Mutating a minibinder against a Phycisphaerales pyrophosphokinase

The target is 2-amino-4-hydroxy-6-hydroxymethyldihydropteridine pyrophosphokinase from Phycisphaerales.

Target sequence: MPRAETLPQIACIALGSNLGDRRAAIENASAKIATLPGTTPRAMSTLIETAPVGPPGQGDFLNAAASIETTLSPRALLDALLRIEQSLGRVRGRRWGPRTIDLDLILFGDLILDEPGLTVPHPMFRERLFVLGPLAEIEPGMTDPVTGRSVLQLLADRRVACGGIER

Starting binder sequence: MKKKRPRRSPEFWDKRGKRVIKTGKKQGMSDKELFEVAYALYEYFQEKPSPENLEFFKKLLKQ

Computed backbone of the complex, before any changes:
Amino acid sequence: MPRAETLPQIACIALGSNLGDRRAAIENASAKIATLPGTTPRAMSTLIETAPVGPPGQGDFLNAAASIETTLSPRALLDALLRIEQSLGRVRGRRWGPRTIDLDLILFGDLILDEPGLTVPHPMFRERLFVLGPLAEIEPGMTDPVTGRSVLQLLADRRVACGGIER
Amino acid sequence: MKKKRPRRSPEFWDKRGKRVIKTGKKQGMSDKELFEVAYALYEYFQEKPSPENLEFFKKLLKQ
């Protein structure tokens, strides 16, 4: 039944890289995501360099977001993202080792999931400008099902907390 | 590697400003909220808004 099982959903993915050829890693990951089964690319944000959080000696991150339409389940999409990370140089078996590419599932339609290894929406995205900024660039109308607020509203909320408008 | 972070073109900001305002008005966002979004985007792109950019947003908000 196409209507019940195969209707595409919009998924939003955050991409980050702070090791090696960061632009190539993001572009390669984006290309691999665009060719996933049941999947059509929607948009890709501008790549922006951001400072790392944490100890010195880490390179700056290059960050982006992508949106897709997909008939993959959230679990199937997450598994595909993990395989793409591995194919681009993640050392298997290291818990917190360096990665050439980080791929995070941020939003998947209006779903709220909290299962082992699968939390959607991503629990930290509302606090991260390096996620909200690129999402606002490509999917400003996408809604956070947990708060009922769109990406734009979340971005406005963050700015208001910081003290208001310049004259 | 080329020198980083040239200022984005007026077309870059025009396209995004129109999109933000159109989308935000459909969502019932106030003019004040839409300005906060614009400033957050300038922060994200690590630019300071030009007087022309701000005036453009003011004009779009009045429409």
């Amino acid at each position: 039944m196409p209507r019940a099982e195969t209707l595409p959903q919009i998924a939003c993915i955050a991409l980050g890289s702070n090791l090696g050829d960061r632009r190539a890693a993001i572009e390669n990951a984006s290309a691999k995501i665009a060719t996933l089964p049941g999947t059509t690319p929607r948009a890709m944000s501008t790549l922006i360099e951001t400072a790392p959080v944490g100890p010195p000696g880490q390179g700056d991150f290059l960050n982006a977001a992508a949106s897709i339409e997909t008939t993959l389940s959230p679990r199937a999409l997450l598994d595909a993202l993990l395989r793409i990370e591995q194919s681009l140089g993640r050392v298997r078996g290291r818990r917190w080792g360096p990665r050439t590419i980080d791929l995070d599932l941020i939003l998947f339609g209006d779903l709220i999931l909290d299962e082992p290894g699968l939390t959607v929406p991503h629990p930290m995205f509302r606090e991260r400008l390096f996620v909200l900024g690129p999402l606002a660039e490509i999917e400003p109308g996408m809604t956070d099902p947990v708060t009922g607020r769109s990406v734009l509203q979340l971005l406005a909320d963050r700015r208001v907390a910081c003290g208001g408008i310049e004259r | 590697m080329k020198k980083k972070r040239p200022r984005r073109s007026p077309e870059f900001w025009d396209k995004r400003g129109k999109r933000v305002i159109k989308t935000g008005k459909k969502q019932g966002m106030s003019d004040k909220e839409l300005f906060e979004v614009a400033y957050a985007l300038y922060e994200y792109f690590q630019e300071k808004p030009s007087p022309e950019n701000l005036e453009f947003f003011k004009k779009l908000l009045k429409q």

All structures and binding effects here are computed estimates that only experiments could confirm.

Round 1. With F35L/A40N, the binder is predicted to roughly match the starting design, which serves as the reference. On binder helix 2, N40 keeps alanine's contact with target L155 and adds a hydrogen bond to its backbone, while position 35 stays off the interface. Binder E33 loses its salt bridge to target R149, possibly offsetting the new bond. Neither mutation is kept.

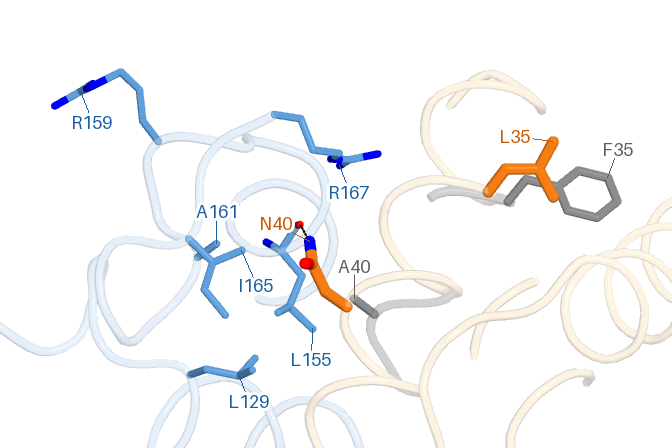
A40N and F35L with target L129, L155, R159 and I165, with old side chains in gray, new ones in orange and target residues in blue. These views use one predicted model apiece and draw its polar contacts as dashes; only those that persist from model to model count as bonds in the text.

Round 2. T23I/E47D is evaluated and is predicted to bind more strongly than the reference. On binder helix 1, I23 meets target P140 and L152 as threonine did, and its wholly nonpolar side chain may suit them better. Loop position 47 makes no lasting contact either way. Binder R5 and L41 gain contacts with target I48 and G133 respectively, while binder Q46 loses its hydrogen bond to the target E49 backbone. This variant becomes the reference.

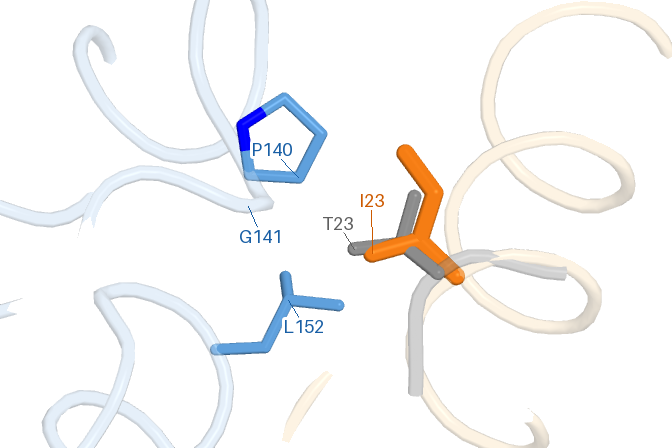
T23I with target P140, G141 and L152.

Round 3. Following R8F/V20I, predicted binding is sharply reduced. Binder loop residue F8 rests against target T46 and I48, which arginine only grazed, and I20 keeps valine's contact with target L152. However, binder R5 leaves target I48, and binder F45 leaves target T46 and E137, so the new ring may displace existing contacts. The reference stands.

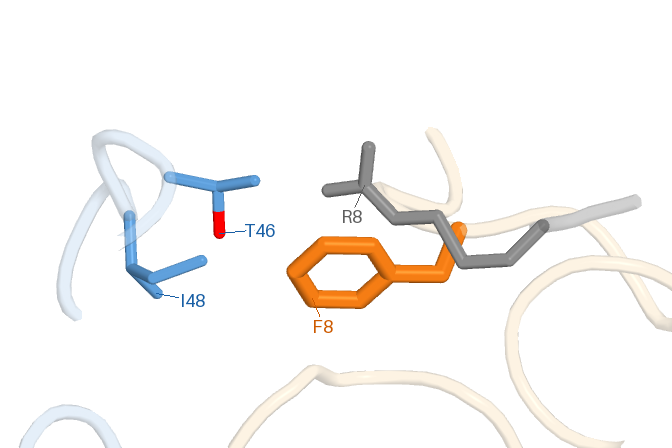
R8F with target T46 and I48.

Round 4. What G17F/K32E does to predicted binding, relative to the reference, is essentially nothing. Neither helical position holds a contact with the target before or after. Small rearrangements elsewhere may cancel: binder E43 gains a salt bridge to target R158, while binder R5 lets go of target I48 and E49. The pair is dropped.

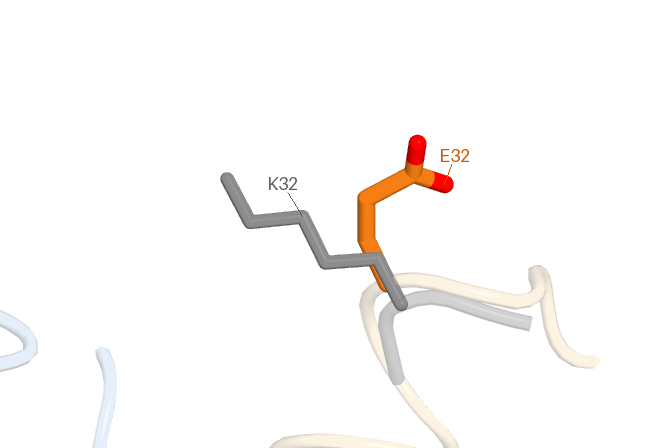
K32E, with no target residue near enough to draw.

Round 5. If F12L/L41M/E43Q goes ahead, the reference is expected to be the better binder by far, so it stays. On binder helix 2, M41 trades leucine's contacts with target G133 and L155 for target E137, and neutral Q43 gives up a salt bridge to target R159. Binder position 12 remains peripheral. Both the lost nonpolar packing and the lost charge pair could contribute.

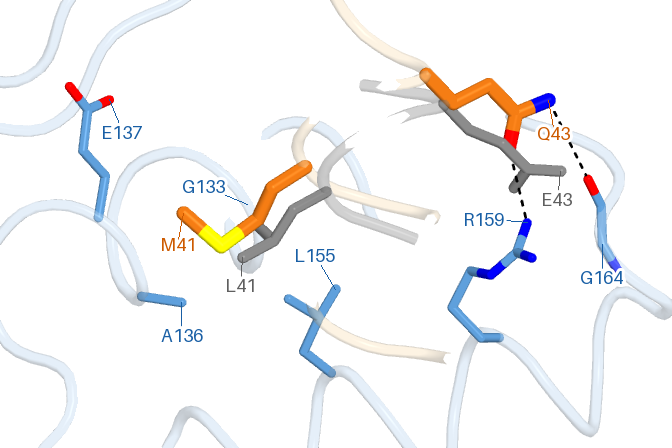
L41M and E43Q with target G133, E137, L155 and R159.

Round 6. On evaluation, I23V/Y44D is predicted to bind much more weakly than the reference. Binder V23 still meets target P140 and L152. Binder Y44, on helix 2, spanned target I48, L129, F130, G133 and P134, but aspartate reaches only I48, and the binder shifts. A short, charged side chain probably suits this nonpolar patch poorly. Both mutations are discarded.

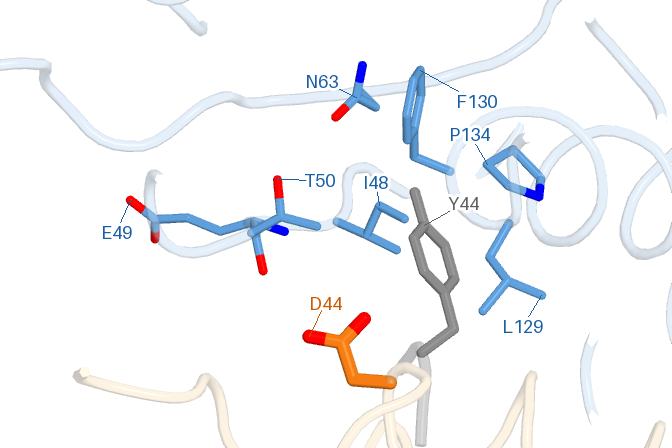
Y44D with target I48, L129, F130 and P134.

Round 7. Following E36K/E43R/Y44L, modelled binding is reduced. Both charge reversals on binder helix 2 remove salt bridges to target R159. The binder settles differently, with its R43 contacting target V160 and hydrogen bonding to the A161 backbone. Binder L44 keeps target I48 and L129 and adds I165, but loses F130, G133 and P134. The new contacts apparently do not compensate, and the reference is unchanged.

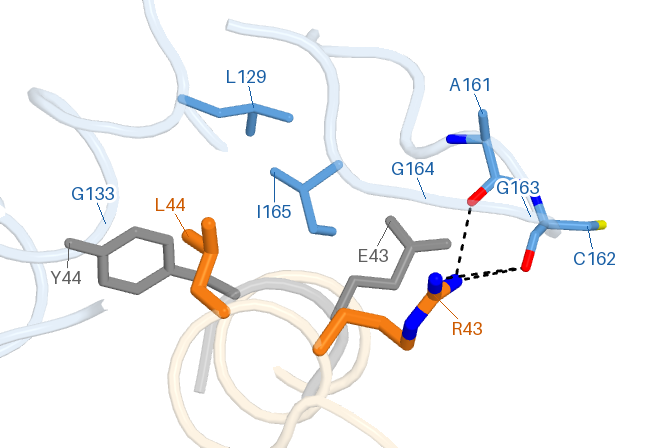
Y44L and E43R with target L129, G133, A161 and I165.

Round 8. The predicted effect of F12W/A40G/L41E is to weaken binding greatly. In the reference, binder A40 and L41 lie against target L155, and binder F12 is peripheral. The variant cannot be placed reliably, so its contacts are unknown. Glycine may destabilize helix 2, and glutamate would bring charge to a nonpolar contact. Nothing is kept.

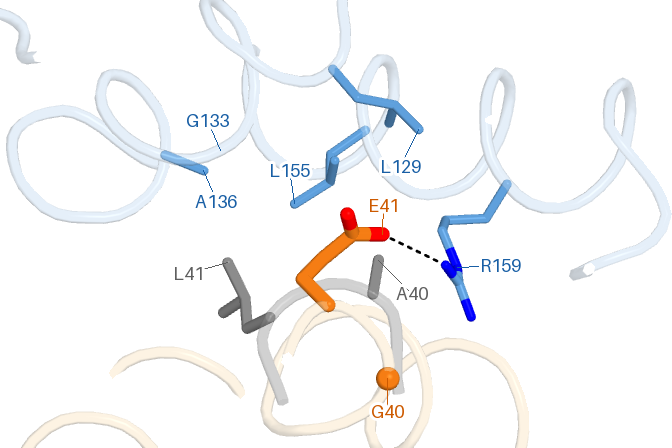
L41E and A40G with target L129, G133, L155 and R159.

Round 9. If G24K/M29F/E36N is made, the reference is predicted to remain far ahead. No dependable bound arrangement emerges to explain this. Binder G24 sat near target L152, and the binder's loop residue M29 covered target L152 and Q153, so bulkier replacements may crowd that spot. N36 also lacks the charge that paired with target R159. The variant is set aside.

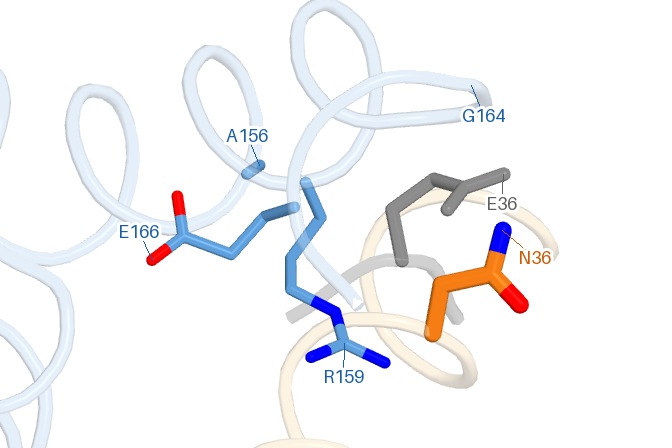
E36N with target A156, R159, G164 and E166.

Round 10. R19Y/A40V/Y44W is evaluated, and its computed binding is far weaker than the reference's. On binder helix 1, Y19 keeps target P140 but loses arginine's hydrogen bonds to the E137 and I138 backbone. Binder V40 touches target R159 as well as L155. Binder W44 gains target T50 but leaves G133 and P134, and binder I23 leaves target L152. Extra bulk on helix 2 may disturb the fit. The reference holds.

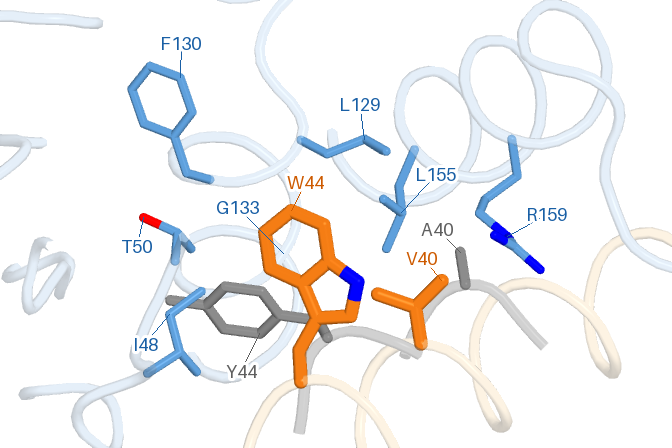
Y44W and A40V with target I48, T50, L129, F130, L155 and R159.

Round 11. Following R8T/M29N, predicted binding falls steeply, and the binder's placement becomes uncertain. Of these two binder loop residues, R8 only skimmed target T46 and I48, whereas M29 lay against target L152 and Q153. Replacing methionine with short, polar asparagine is the likelier cause, although it is not tested alone. Neither is retained.

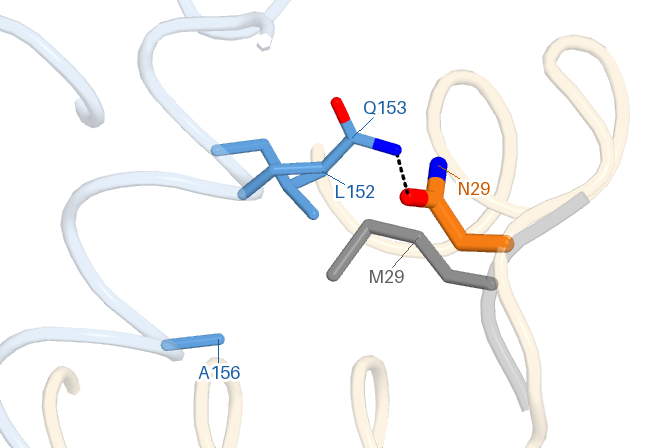
M29N with target L152, Q153 and A156.

Round 12. What P10L/F35W/F56L does to predicted binding is improve it. These positions, on binder helices 1, 2 and 3 respectively, have no persistent target contact before or after. Binder E43 regains target L129 and binder Q46 again bonds to the target E49 backbone, while binder R5 loses its contacts. The contacts offer no clear explanation, though altered packing within the binder is possible. All three mutations enter the reference.

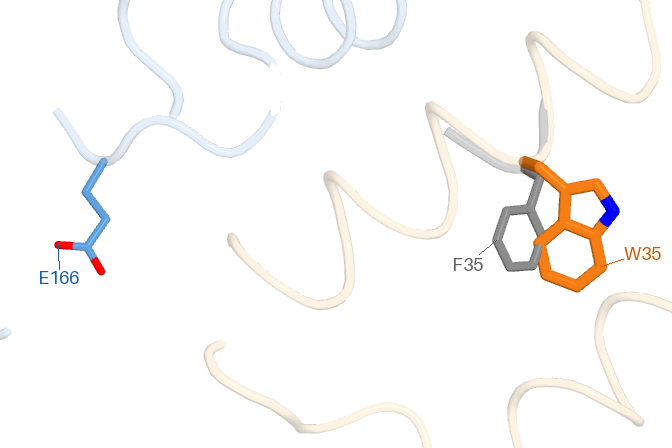
F35W with target E166.

Round 13. If R8F/V20I is applied to this new reference, the reference is expected to remain the better binder. Binder F8 again covers target T46 and I48, where arginine made little contact, and I20 stays on target L152. Despite some added packing elsewhere, binder E33 loses its salt bridge to target R149 and binder E36 its packing against target R159, which may outweigh the gains. The pair is dropped.

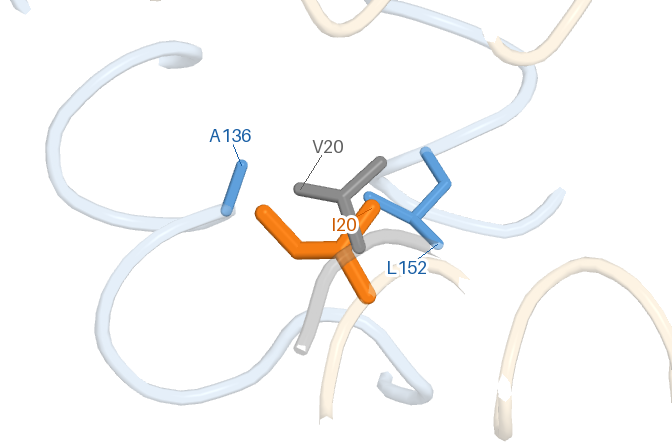
V20I with target A136 and L152.

Round 14. Evaluation of V20I/Q46G/K58E predicts much weaker binding than the reference. Binder I20 still meets target L152, and position 58 on helix 3 stays off the interface. In the binder loop, G46 loses the hydrogen bond to the target E49 backbone, and neighbouring binder F45 leaves target E137. Glycine may loosen this end of helix 2. The reference stays.

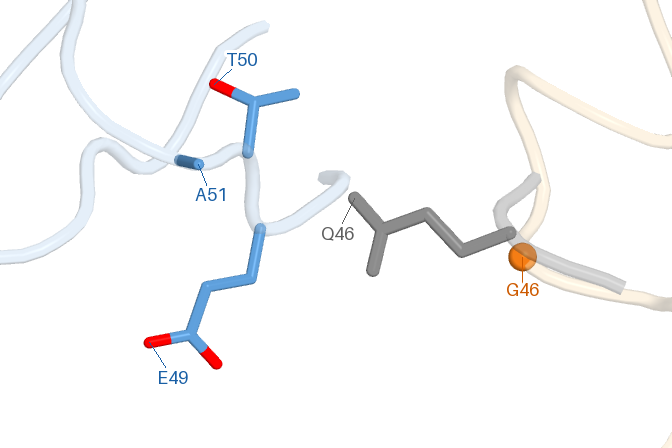
Q46G with target E49, T50 and A51.

Round 15. Following R5P/V20I/Q46G, computed binding is reduced. Binder loop position 5 has no stable contact either way, I20 retains target L152, and G46 again lacks the bond to target E49. Round 2 improved despite losing that bond, so glycine's flexibility or isoleucine's extra bulk may matter more. None is carried forward.

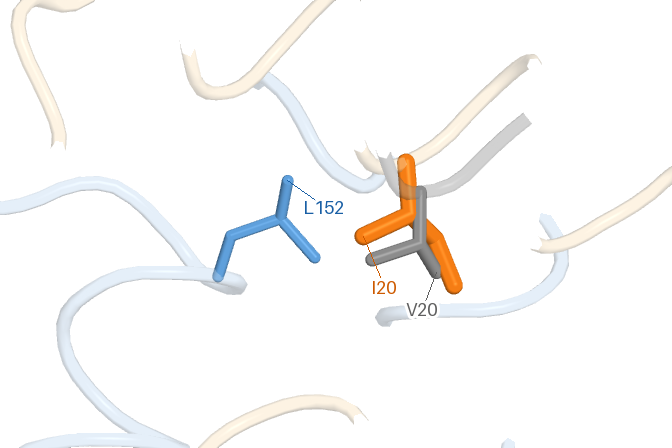
V20I with target L152.

Round 16. The modelled effect of E36R/L41P/Y44L is a large loss of binding, with no trustworthy complex to inspect. Binder R36 would face target R159, glutamate's former salt-bridge partner. Proline may distort helix 2 where binder L41 met target L155, and binder L44 offers less surface than tyrosine to target I48, L129, G133 and P134. The reference is retained.

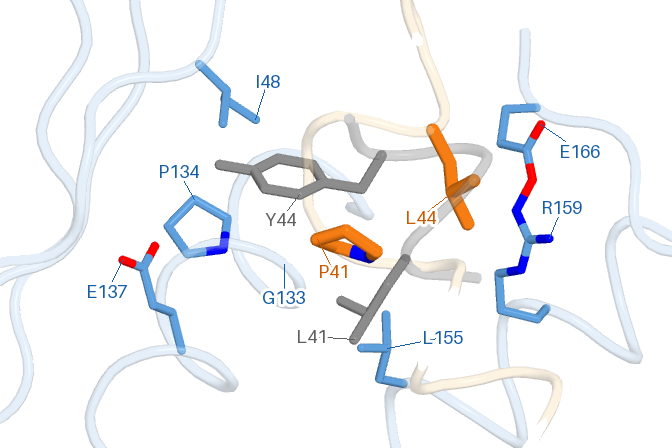
Y44L and L41P with target I48, G133, P134 and L155.

Round 17. If V20I/F45R/Q46S goes ahead, the reference is predicted to bind far better, so it stands. Binder R45 loses phenylalanine's contact with target E137, and the shorter S46 only brushes target E49. Binder I20 reaches target P140 as well as L152, but binder I23 leaves target L152, suggesting that the two isoleucines compete for room.

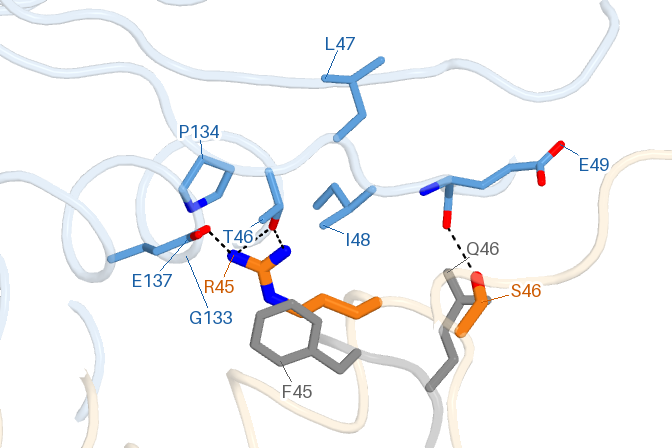
F45R and Q46S with target T46, I48, E49 and E137.

Round 18. R8K/R19I/A40S is evaluated and is predicted to bind about as strongly as the reference. Binder K8 loses a marginal contact with target I48, and I19 loses the hydrogen bonds to the target E137 and I138 backbone. Binder S40 keeps alanine's packing, adds target R159, and hydrogen bonds to target R158 and the L155 backbone, which may compensate. The mutations are not adopted.

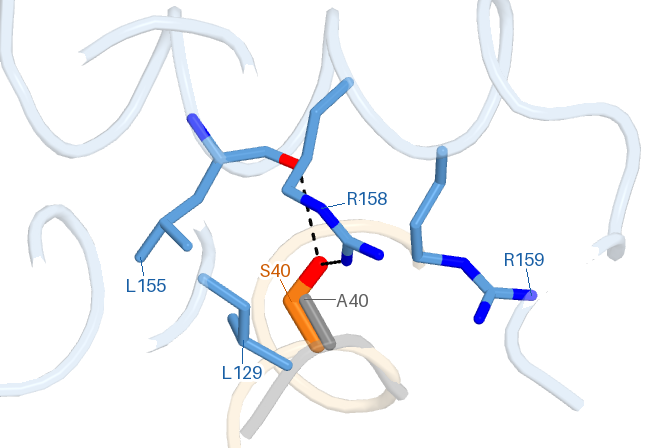
A40S with target L129, L155, R158 and R159.

The best design is the round 12 variant, P10L/T23I/F35W/E47D/F56L relative to the start. It is predicted to bind far better than the starting design, and its interface is modelled with confidence.

Final binder sequence: MKKKRPRRSLEFWDKRGKRVIKIGKKQGMSDKELWEVAYALYEYFQDKPSPENLELFKKLLKQ

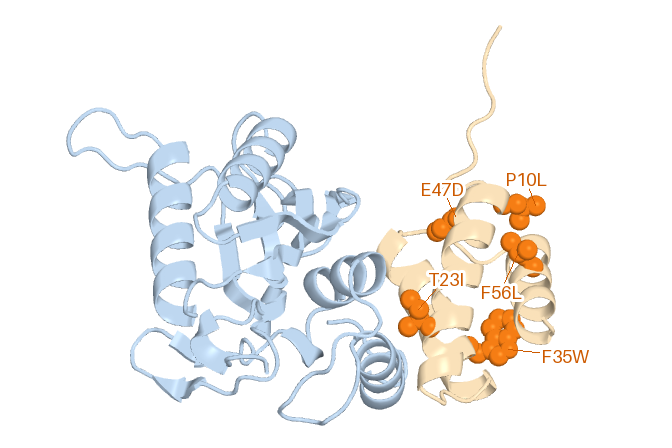
The whole final complex, with the target in pale blue, the binder in pale orange and side chains that differ from the start as orange spheres.

Because mutations always come in groups here, preferences at single positions are inferences. The predictions favor nonpolar cover for target P140, L152, L155 and A156, supplied by binder V20, I23, M29, V37, A40 and L41. They also favor binder Y44 across target I48, L129, G133 and P134, with binder F45 beside it. Around this core, acidic binder E33 and E36 pair with target R149 and R159, and basic binder R16 pairs with target E137. Binder R19, Q27 and Q46 add hydrogen bonds, although those of R19 and Q46 appear dispensable in some settings. Binder position 40 accepts alanine, serine or asparagine, and mutations outside the direct contacts can help, as L10, W35 and L56 do together.

The predictions disfavor every tested combination that replaces binder M29, E36, L41 or Y44, puts glycine or valine at 40, or shortens Q46. The same holds for every combination containing V20I, conservative as it looks. Overall, they favor preserving the nonpolar core and its flanking charge pairs over adding bulk at the interface to gain contacts.